User: Which surface of the target, a MOFRL domain-containing protein from a Planctomycetaceae bacterium, does this nanobody cover?
Target: MGEQLGYEVVDAGSNNTGEATDVGRGLARDCLRRSQTRGASDRPVCILSGGEPVVRLAPAGERGLGGRNQQLALAALEELSGKGGEPFPQNIVVLSGGTDGEDGPTDAAGGWASAGVAESAQRLGLVPGRFLARNDAYHFLEATGGLLKTGPTHTNVMDLRVALVG
Starting nanobody: QVQLVESGGGLVQAGGSLRLSCVVSGSISGLNNVGWYRQAPGKQRELVAAILSAGITNYVDSVKGRFTISKDNAKKTVYLQMNSLKPEDTADYFCNLPRIRSSLGEVWGQGTQVTVSS

Predicted complex (target, then binder):
Amino acid sequence: MGEQLGYEVVDAGSNNTGEATDVGRGLARDCLRRSQTRGASDRPVCILSGGEPVVRLAPAGERGLGGRNQQLALAALEELSGKGGEPFPQNIVVLSGGTDGEDGPTDAAGGWASAGVAESAQRLGLVPGRFLARNDAYHFLEATGGLLKTGPTHTNVMDLRVALVG
Amino acid sequence: QVQLVESGGGLVQAGGSLRLSCVVSGSISGLNNVGWYRQAPGKQRELVAAILSAGITNYVDSVKGRFTISKDNAKKTVYLQMNSLKPEDTADYFCNLPRIRSSLGEVWGQGTQVTVSS
């Protein structure tokens, strides 16, 4: 449990649905708000949420490879990257994954948004919005080390999001 | 460990073309994500073009339409075809595999010098 590890746990419920990109951006904005309003002595925050968002799909023939969790994580990465001038927040990580170990027609359970993923993306000149628009998050996250790969877990399918604000 | 050897640079007049090559050797199973970078005197090294393991390419705006990155996985070689060269393309050119590191940090070659005269 997050409380046993010294985190302040925020339970955002299991019925958080909607479009994956919007959910990812919303979670990122929540993380940014909490990061900006917390003092240095405050405990780190762990936000837990569930729910199966839908994915707004590009036209057939323009679609890449990905899943709802990968889309959500990449949208969070885009939102955390800001509008320029601001450094990528070093204290925020957003993870989204399916508990059965699969996300869409891929070998990944989901993905991550972190400063390390953002740095890798900058070195390769990859722009999250271009991959989001085509539902091609798999290739973005594969290139940047942001794929969550657990293998099949043989459990019931459920989407889980974990956001950490240190 | 992994070594990178760039070649194909030289002196060329504006409007000319060059093809750079980067041979990757050592203990790797194949090319993954590869980038071409350049560094002009007194400037920081900057991305020029990247090619991902899936074949997706990305170019900085200043070279779009003029440069083409490609790779040959069997030969572990990465290419940069540079057309319509401009004096501002003058730089040392380096290839890099961003996910490959050694115990000494990032792995870079010696680069190949491109000089574009007006």
């Amino acid at each position: 449990m997050g409380e046993q590890l010294g985190y302040e746990v925020v339970d955002a419920g299991s019925n958080n649905t909607g479009e994956a990109t919007d959910v990812g951006r919303g979670l990122a904005r929540d993380c940014l708000r909490r990061s900006q309003t917390r003092g240095a002595s405050d405990r780190p925050v762990c936000i837990l949420s569930g729910g199966e968002p839908v994915v707004r799909l590009a036209p057939a023939g323009e679609r890449g490879l990905g899943g709802r969790n990968q889309q959500l994580a990449l949208a969070a990465l885009e939102e955390l990257s800001g509008k320029g001038g601001e450094p990528f927040p070093q204290n925020i990580v957003v993870l989204s994954g399916g508990t059965d170990g699969e996300d869409g027609p891929t070998d990944a359970a989901g993905g991550w948004a972190s400063a390390g993923v953002a740095e890798s993306a900058q070195r390769l000149g990859l722009v999250p919005g271009r991959f989001l628009a085509r539902n091609d998050a798999y290739h973005f996250l594969e290139a940047t080390g942001g794929l969550l790969k657990t293998g099949p877990t043989h459990t019931n399918v459920m989407d889980l999001r974990v956001a950490l604000v240190g | 460990q992994v070594q990178l050897v760039e070649s194909g640079g030289g002196l060329v007049q504006a409007g000319g073309s060059l093809r750079l090559s980067c041979v990757v050797s050592g203990s790797i199973s194949g090319l993954n994500n590869v980038g071409w970078y350049r560094q002009a005197p007194g400037k920081q090294r900057e991305l020029v073009a990247a090619i991902l393991s899936a074949g997706i390419t990305n170019y900085v705006d200043s070279v779009k339409g003029r440069f083409t990155i490609s790779k040959d996985n069997a030969k572990k070689t990465v290419y940069l075809q540079m057309n319509s060269l401009k004096p501002e393309d003058t730089a040392d050119y380096f290839c890099n595999l961003p996910r490959i590191r050694s115990s000494l940090g990032e792995v870079w070659g010696q680069g190949t010098q491109v000089t574009v005269s007006s």

Reply: It covers a patch of helices and adjoining loops, with target Arg123 and Leu124 on one stretch and His139, Glu142 and Ala143 on another. All structures and binding effects here come from computation rather than measurement. Numbering runs sequentially along each chain, without an antibody scheme.

User: Each design edits the current lead, initially the starting nanobody. Would you keep N33D/A54L or drop it?

Reply: Drop it; predicted binding suffers badly. Binder Asn33, in CDR1, rests against target Leu124 and Ala143 and hydrogen-bonds to the Ala143 backbone, while Ala54, in CDR2, grazes target His139. The variant has no reliable pose. Aspartate cannot donate a side-chain hydrogen bond and leucine needs more room, so either could be responsible.

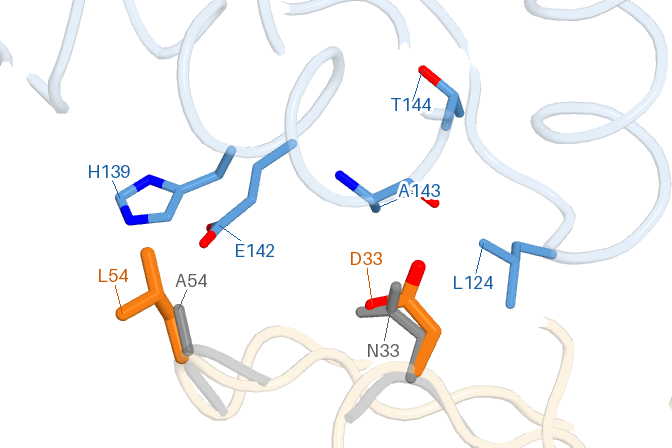
N33D/A54L overlaid on the earlier pose near target Leu124, His139 and Ala143, with old side chains gray, new ones orange and target residues blue. The close-ups each come from a single predicted structure, whose polar contacts are dashed; only those that persist from model to model count as bonds in the text.

User: Does A54S/I100V improve recognition of the target?

Reply: Yes, predicted recognition improves, making this the current lead. Binder Ser54 packs against target His139, which alanine only brushed. Position 100, in CDR3, has no lasting contact before or after. The closer fit at 54 is a plausible cause, though the edits are not separated.

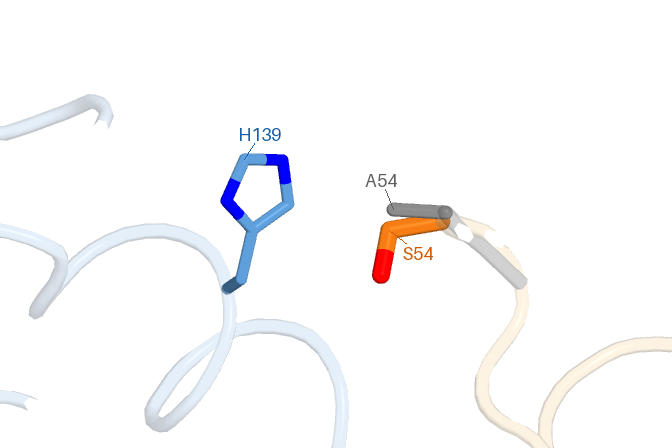
A54S beside target His139.

User: Does A50Y/S54Y raise, lower or preserve binding?

Reply: It lowers predicted binding sharply. In CDR2, binder Ala50 lies against target Leu124 and Ser54 against His139. With tyrosines there, no dependable pose emerges, perhaps because the rings crowd places where small side chains already reach the target.

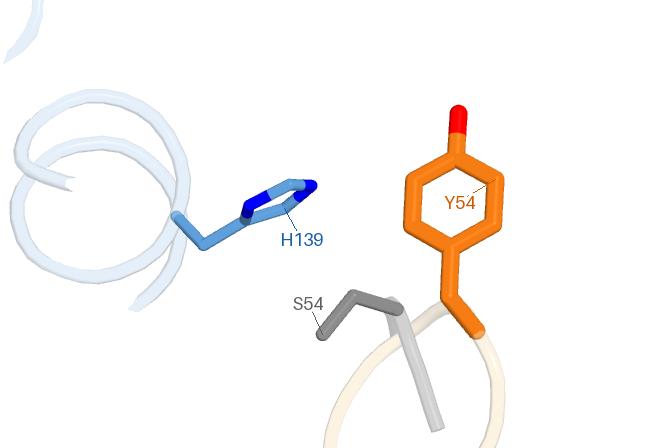
S54Y overlaid on the earlier pose, next to target His139.

User: Would swapping the current lead for A50L/S54V improve our hit?

Reply: No, the prediction is a major setback. The same contacts with target Leu124 and His139 are at stake, and again the nanobody finds no convincing placement. Even these more modest, branched side chains may be too bulky at one or both positions.

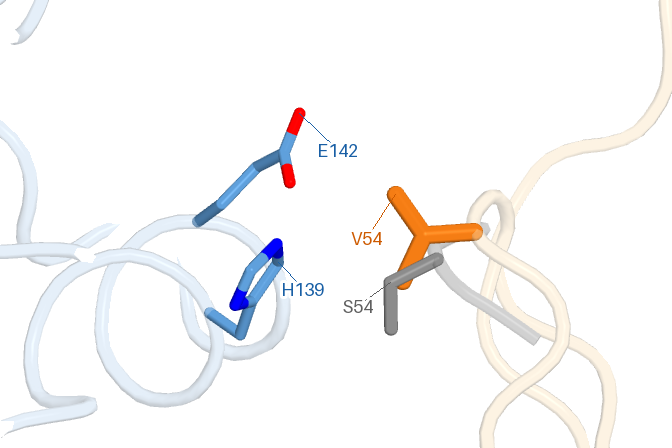
S54V overlaid on the earlier pose, near target His139 and Glu142.

User: Is N58Y/R101Q one to keep or drop?

Reply: Drop it; modelled binding is far worse. Binder Asn58, in CDR2, hydrogen-bonds to the backbone of target Leu124 and Gly125, and Arg101, in CDR3, sits near the equally positive target Arg123. No trustworthy pose remains. Glutamine should relieve that repulsion, so I suspect the loss of the compact amide at 58.

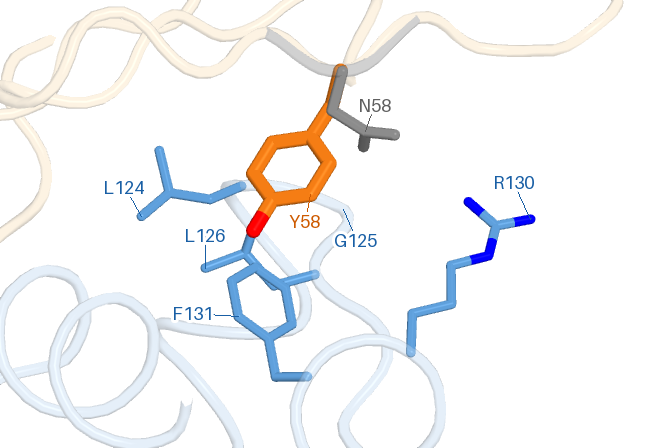
N58Y overlaid on the earlier pose, near target Leu124, Gly125 and Leu126.

User: Does S53P give better recognition?

Reply: No, predicted recognition worsens. Binder Ser53, in CDR2, lightly touches target Glu142, whereas proline makes no consistent contact. Proline restricts the backbone, and here that apparently brings nothing in return.

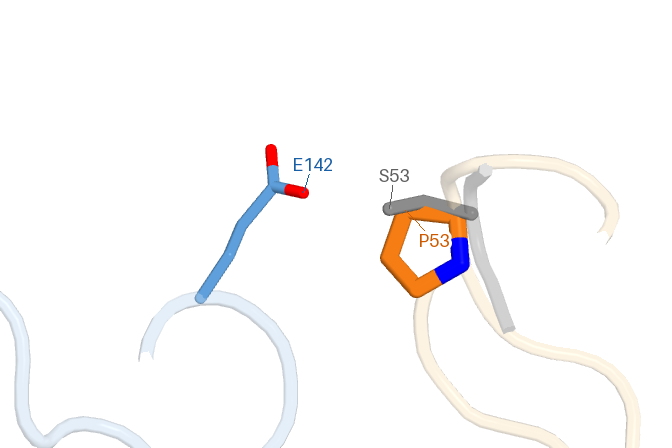
S53P near target Glu142.

User: Does S54V alone raise, lower or preserve binding?

Reply: It lowers predicted binding. Valine packs against target His139 as serine does, so the contacts don't explain the loss. A small polar side chain may suit this spot better. The decline is milder than with A50L/S54V, suggesting that leucine at 50 does harm of its own in that pair.

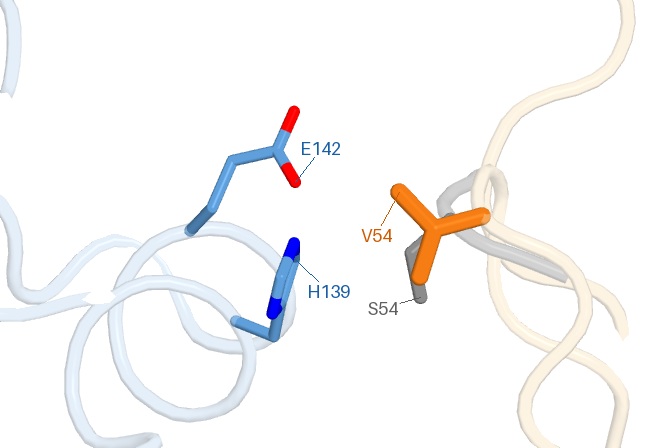
S54V beside target His139 and Glu142.

User: Would S53E/N58R be an upgrade on the current lead?

Reply: No, it is a large predicted step back, with no credible pose. Glutamate puts a negative charge where binder Ser53 skims the acidic target Glu142. Arginine is much longer than Asn58 and may be unable to reproduce its bonds to the target backbone. Either could upset the interface.

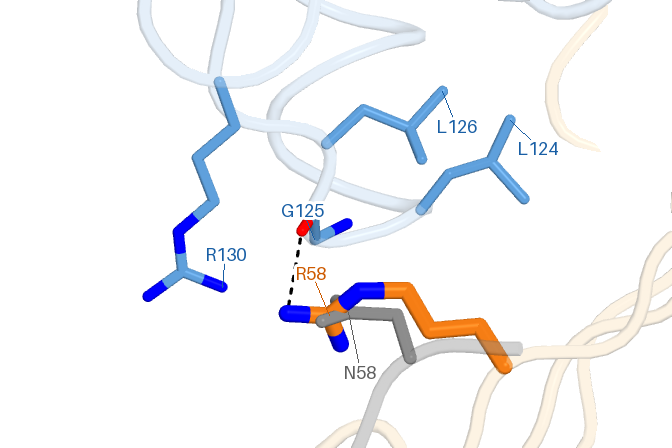
N58R near target Leu124, Gly125, Leu126 and Arg130.

User: Would you keep P98F/R101Q?

Reply: Keep it; predicted binding improves, and it becomes the current lead. Binder Pro98, in CDR3, touches target Leu124 and makes a backbone hydrogen bond with Arg123. Phenylalanine gives up that bond but lies across both Ser120 and Leu124. Binder Gln101 makes no persistent contact, yet removes the positive charge near target Arg123. Broader packing and reduced repulsion could both contribute.

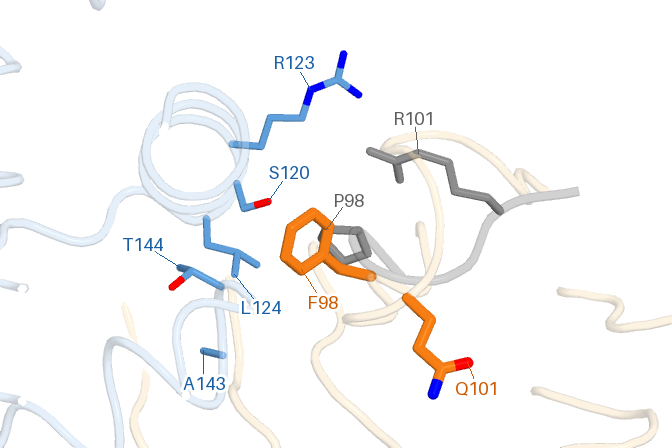
P98F/R101Q near target Ser120, Arg123 and Leu124.

User: Does S53N/F98L recognize the target better?

Reply: No, modelled recognition declines. Binder Asn53 loses serine's faint contact with target Glu142. Leu98 still meets target Leu124 but no longer reaches Ser120. Both positions give something up, so the pair doesn't show which matters.

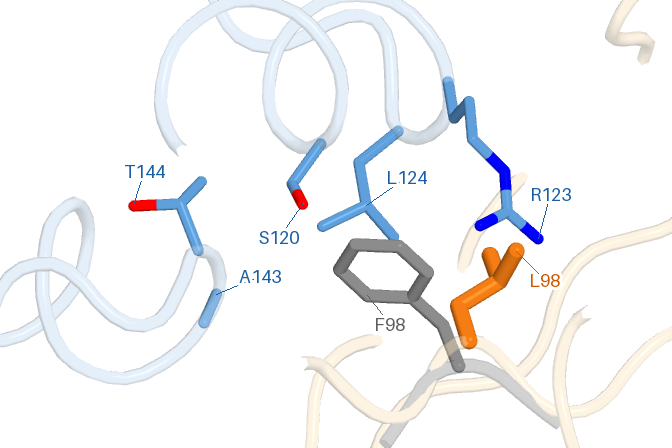
F98L near target Ser120, Arg123 and Leu124.

User: Does S54N raise, lower or preserve binding?

Reply: It lowers predicted binding. Asparagine retains the packing on target His139 and even adds a hydrogen bond to Glu142, so the contacts leave this unexplained. Since valine also loses here, size may matter more than polarity.

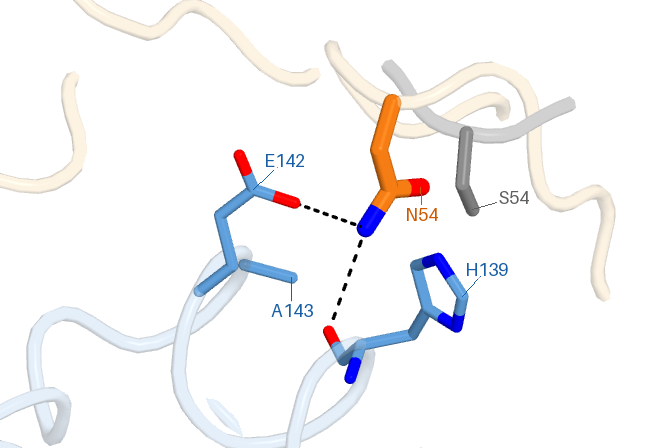
S54N beside target His139, Glu142 and Ala143.

User: Would trading the current lead for F98L alone help?

Reply: No, that is a predicted setback. Binder Leu98 contacts target Arg123 and Leu124, whereas phenylalanine spans Ser120 and Leu124. With the edit isolated, the likely reading is that a broad, flat ring covers this helix face better than a smaller branched chain.

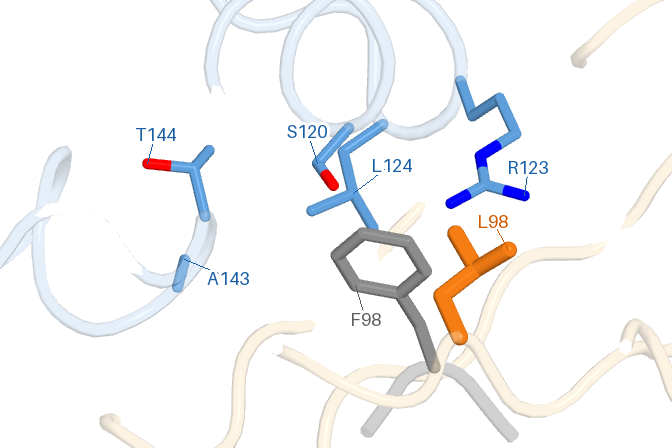
F98L near target Ser120, Arg123 and Leu124.

User: Should we keep or drop S54I/L104K?

Reply: Drop it; computed binding falls steeply and the pose becomes uncertain. Isoleucine adds bulk where binder Ser54 meets target His139. Leu104, in CDR3, only grazes target Glu119, and lysine might have paired with that acid, but nothing shows it does. The other results at 54 make isoleucine a suspect without clearing lysine.

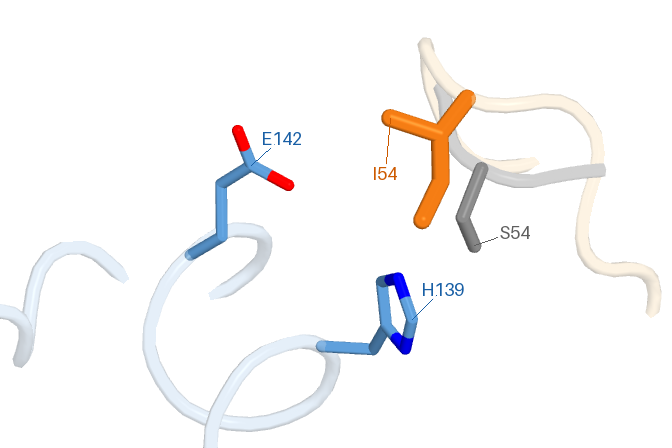
S54I near target His139 and Glu142.

User: Does N33D/G105P improve recognition?

Reply: No, predicted recognition is much worse, with no well-defined pose. Aspartate again replaces binder Asn33, the hydrogen-bond partner of the target Ala143 backbone. Gly105 has no regular target contact, but proline could distort CDR3. Two collapses sharing N33D point toward the asparagine mattering, though neither isolates it.

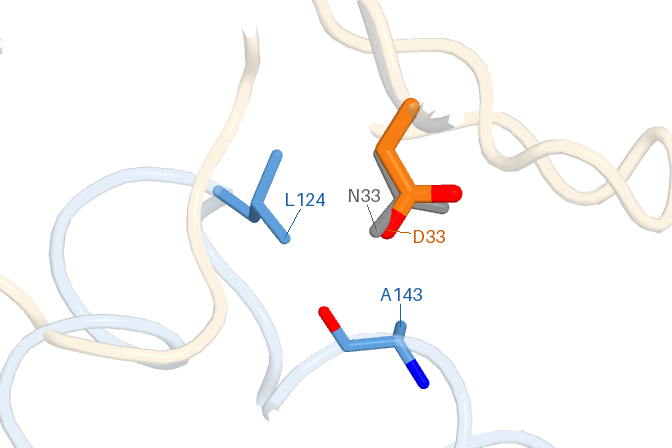
N33D overlaid on the earlier pose, near target Leu124 and Ala143.

User: Is binding raised, lowered or preserved by N58Y/V100N?

Reply: Predicted binding is greatly lowered. In the current lead, binder Asn58 bonds to the backbone of target Leu124 and Gly125, and Val100 now rests on target Gly145. The variant replaces both and cannot be placed with confidence. This repeats the pattern at 58, although a polar residue at 100 may also cost packing.

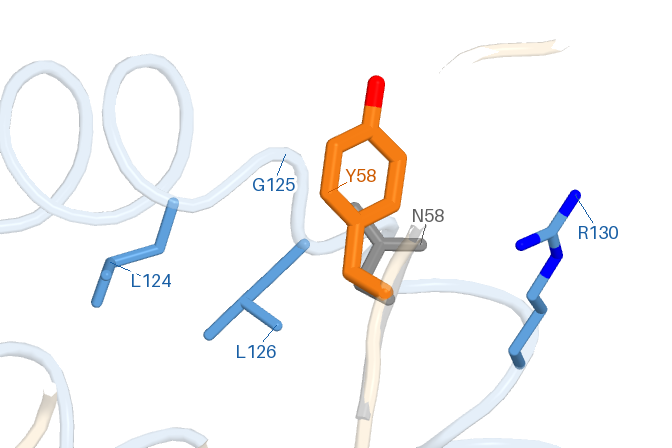
N58Y overlaid on the earlier pose, near target Leu124, Gly125 and Leu126.

User: Would switching to S54T/F98Y improve our hit?

Reply: No, it is a severe predicted setback. Binder Thr54 still meets target His139, and Tyr98 packs against target Ser120, Arg123 and Leu124 while adding a hydrogen bond to Ser120. Those contacts don't account for the drop. Threonine's branch or the cost of burying tyrosine's hydroxyl might be involved.

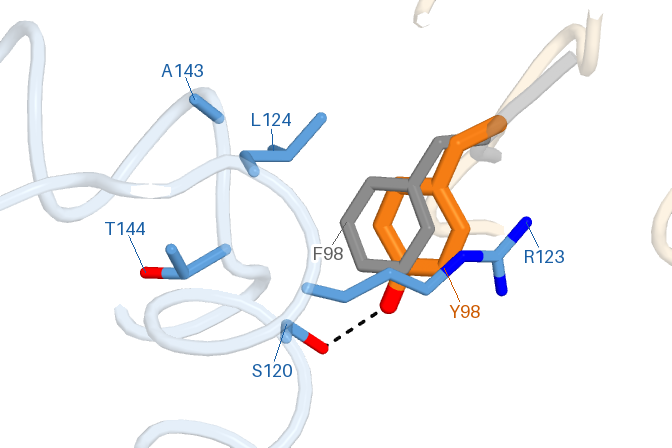
F98Y near target Ser120, Arg123 and Leu124.

User: Would you keep or drop S53P on the current lead?

Reply: Keep it; predicted binding improves, so it takes over as the current lead. Binder Pro53 packs against target Ala143, where serine merely brushed Glu142. Elsewhere, binder Leu31 gains contact with target Glu142 and Asn58 with Leu126, while binder Asn33 stops packing on Ala143 and Leu52 on Leu124. The same edit lost before P98F/R101Q was present, so those CDR3 edits may seat the nanobody in a way that lets proline reach the target.

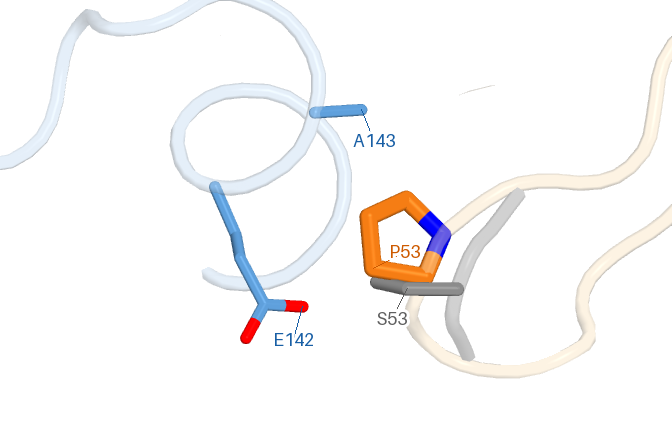
S53P beside target Glu142 and Ala143.

User: Which design is best overall, and what does this target want from a binder?

Reply: The best carries S53P/A54S/P98F/I100V/R101Q. It is predicted to bind far better than the starting nanobody, with a confidently modelled interface.
Final nanobody: QVQLVESGGGLVQAGGSLRLSCVVSGSISGLNNVGWYRQAPGKQRELVAAILPSGITNYVDSVKGRFTISKDNAKKTVYLQMNSLKPEDTADYFCNLFRVQSSLGEVWGQGTQVTVSS

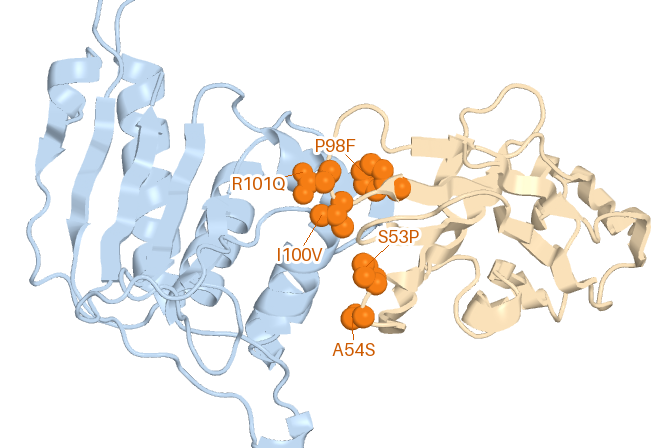
The whole final complex, with the target pale blue, the binder pale orange and side chains that differ from the start as orange spheres.

The predictions favor nonpolar cover for the target's helices and adjoining loop. Binder Phe98 spans target Ser120, Arg123 and Leu124, and Leu47 also meets Leu124. Binder Leu52, Pro53 and Val100 gather around target Ala143, with proline helping only in the later background. Target His139 takes binder Ile56 and a small serine at 54.

They also favor retaining the polar anchors. Binder Asn33 bonds to the target backbone at Ala143, Asn58 at Leu124 and Gly125, and Tyr37 at Arg123. Binder Glu106 forms a salt bridge with target Arg123, and a neutral residue at 101 avoids repelling it.

The edits to avoid are side chains larger than serine at 54 and leucine at 98. Bulk at 50, aspartate at 33, tyrosine or arginine at 58 and tyrosine at 98 also look unfavorable, though they appear only in pairs. An added hydrogen bond is not enough by itself to improve predicted binding on this surface.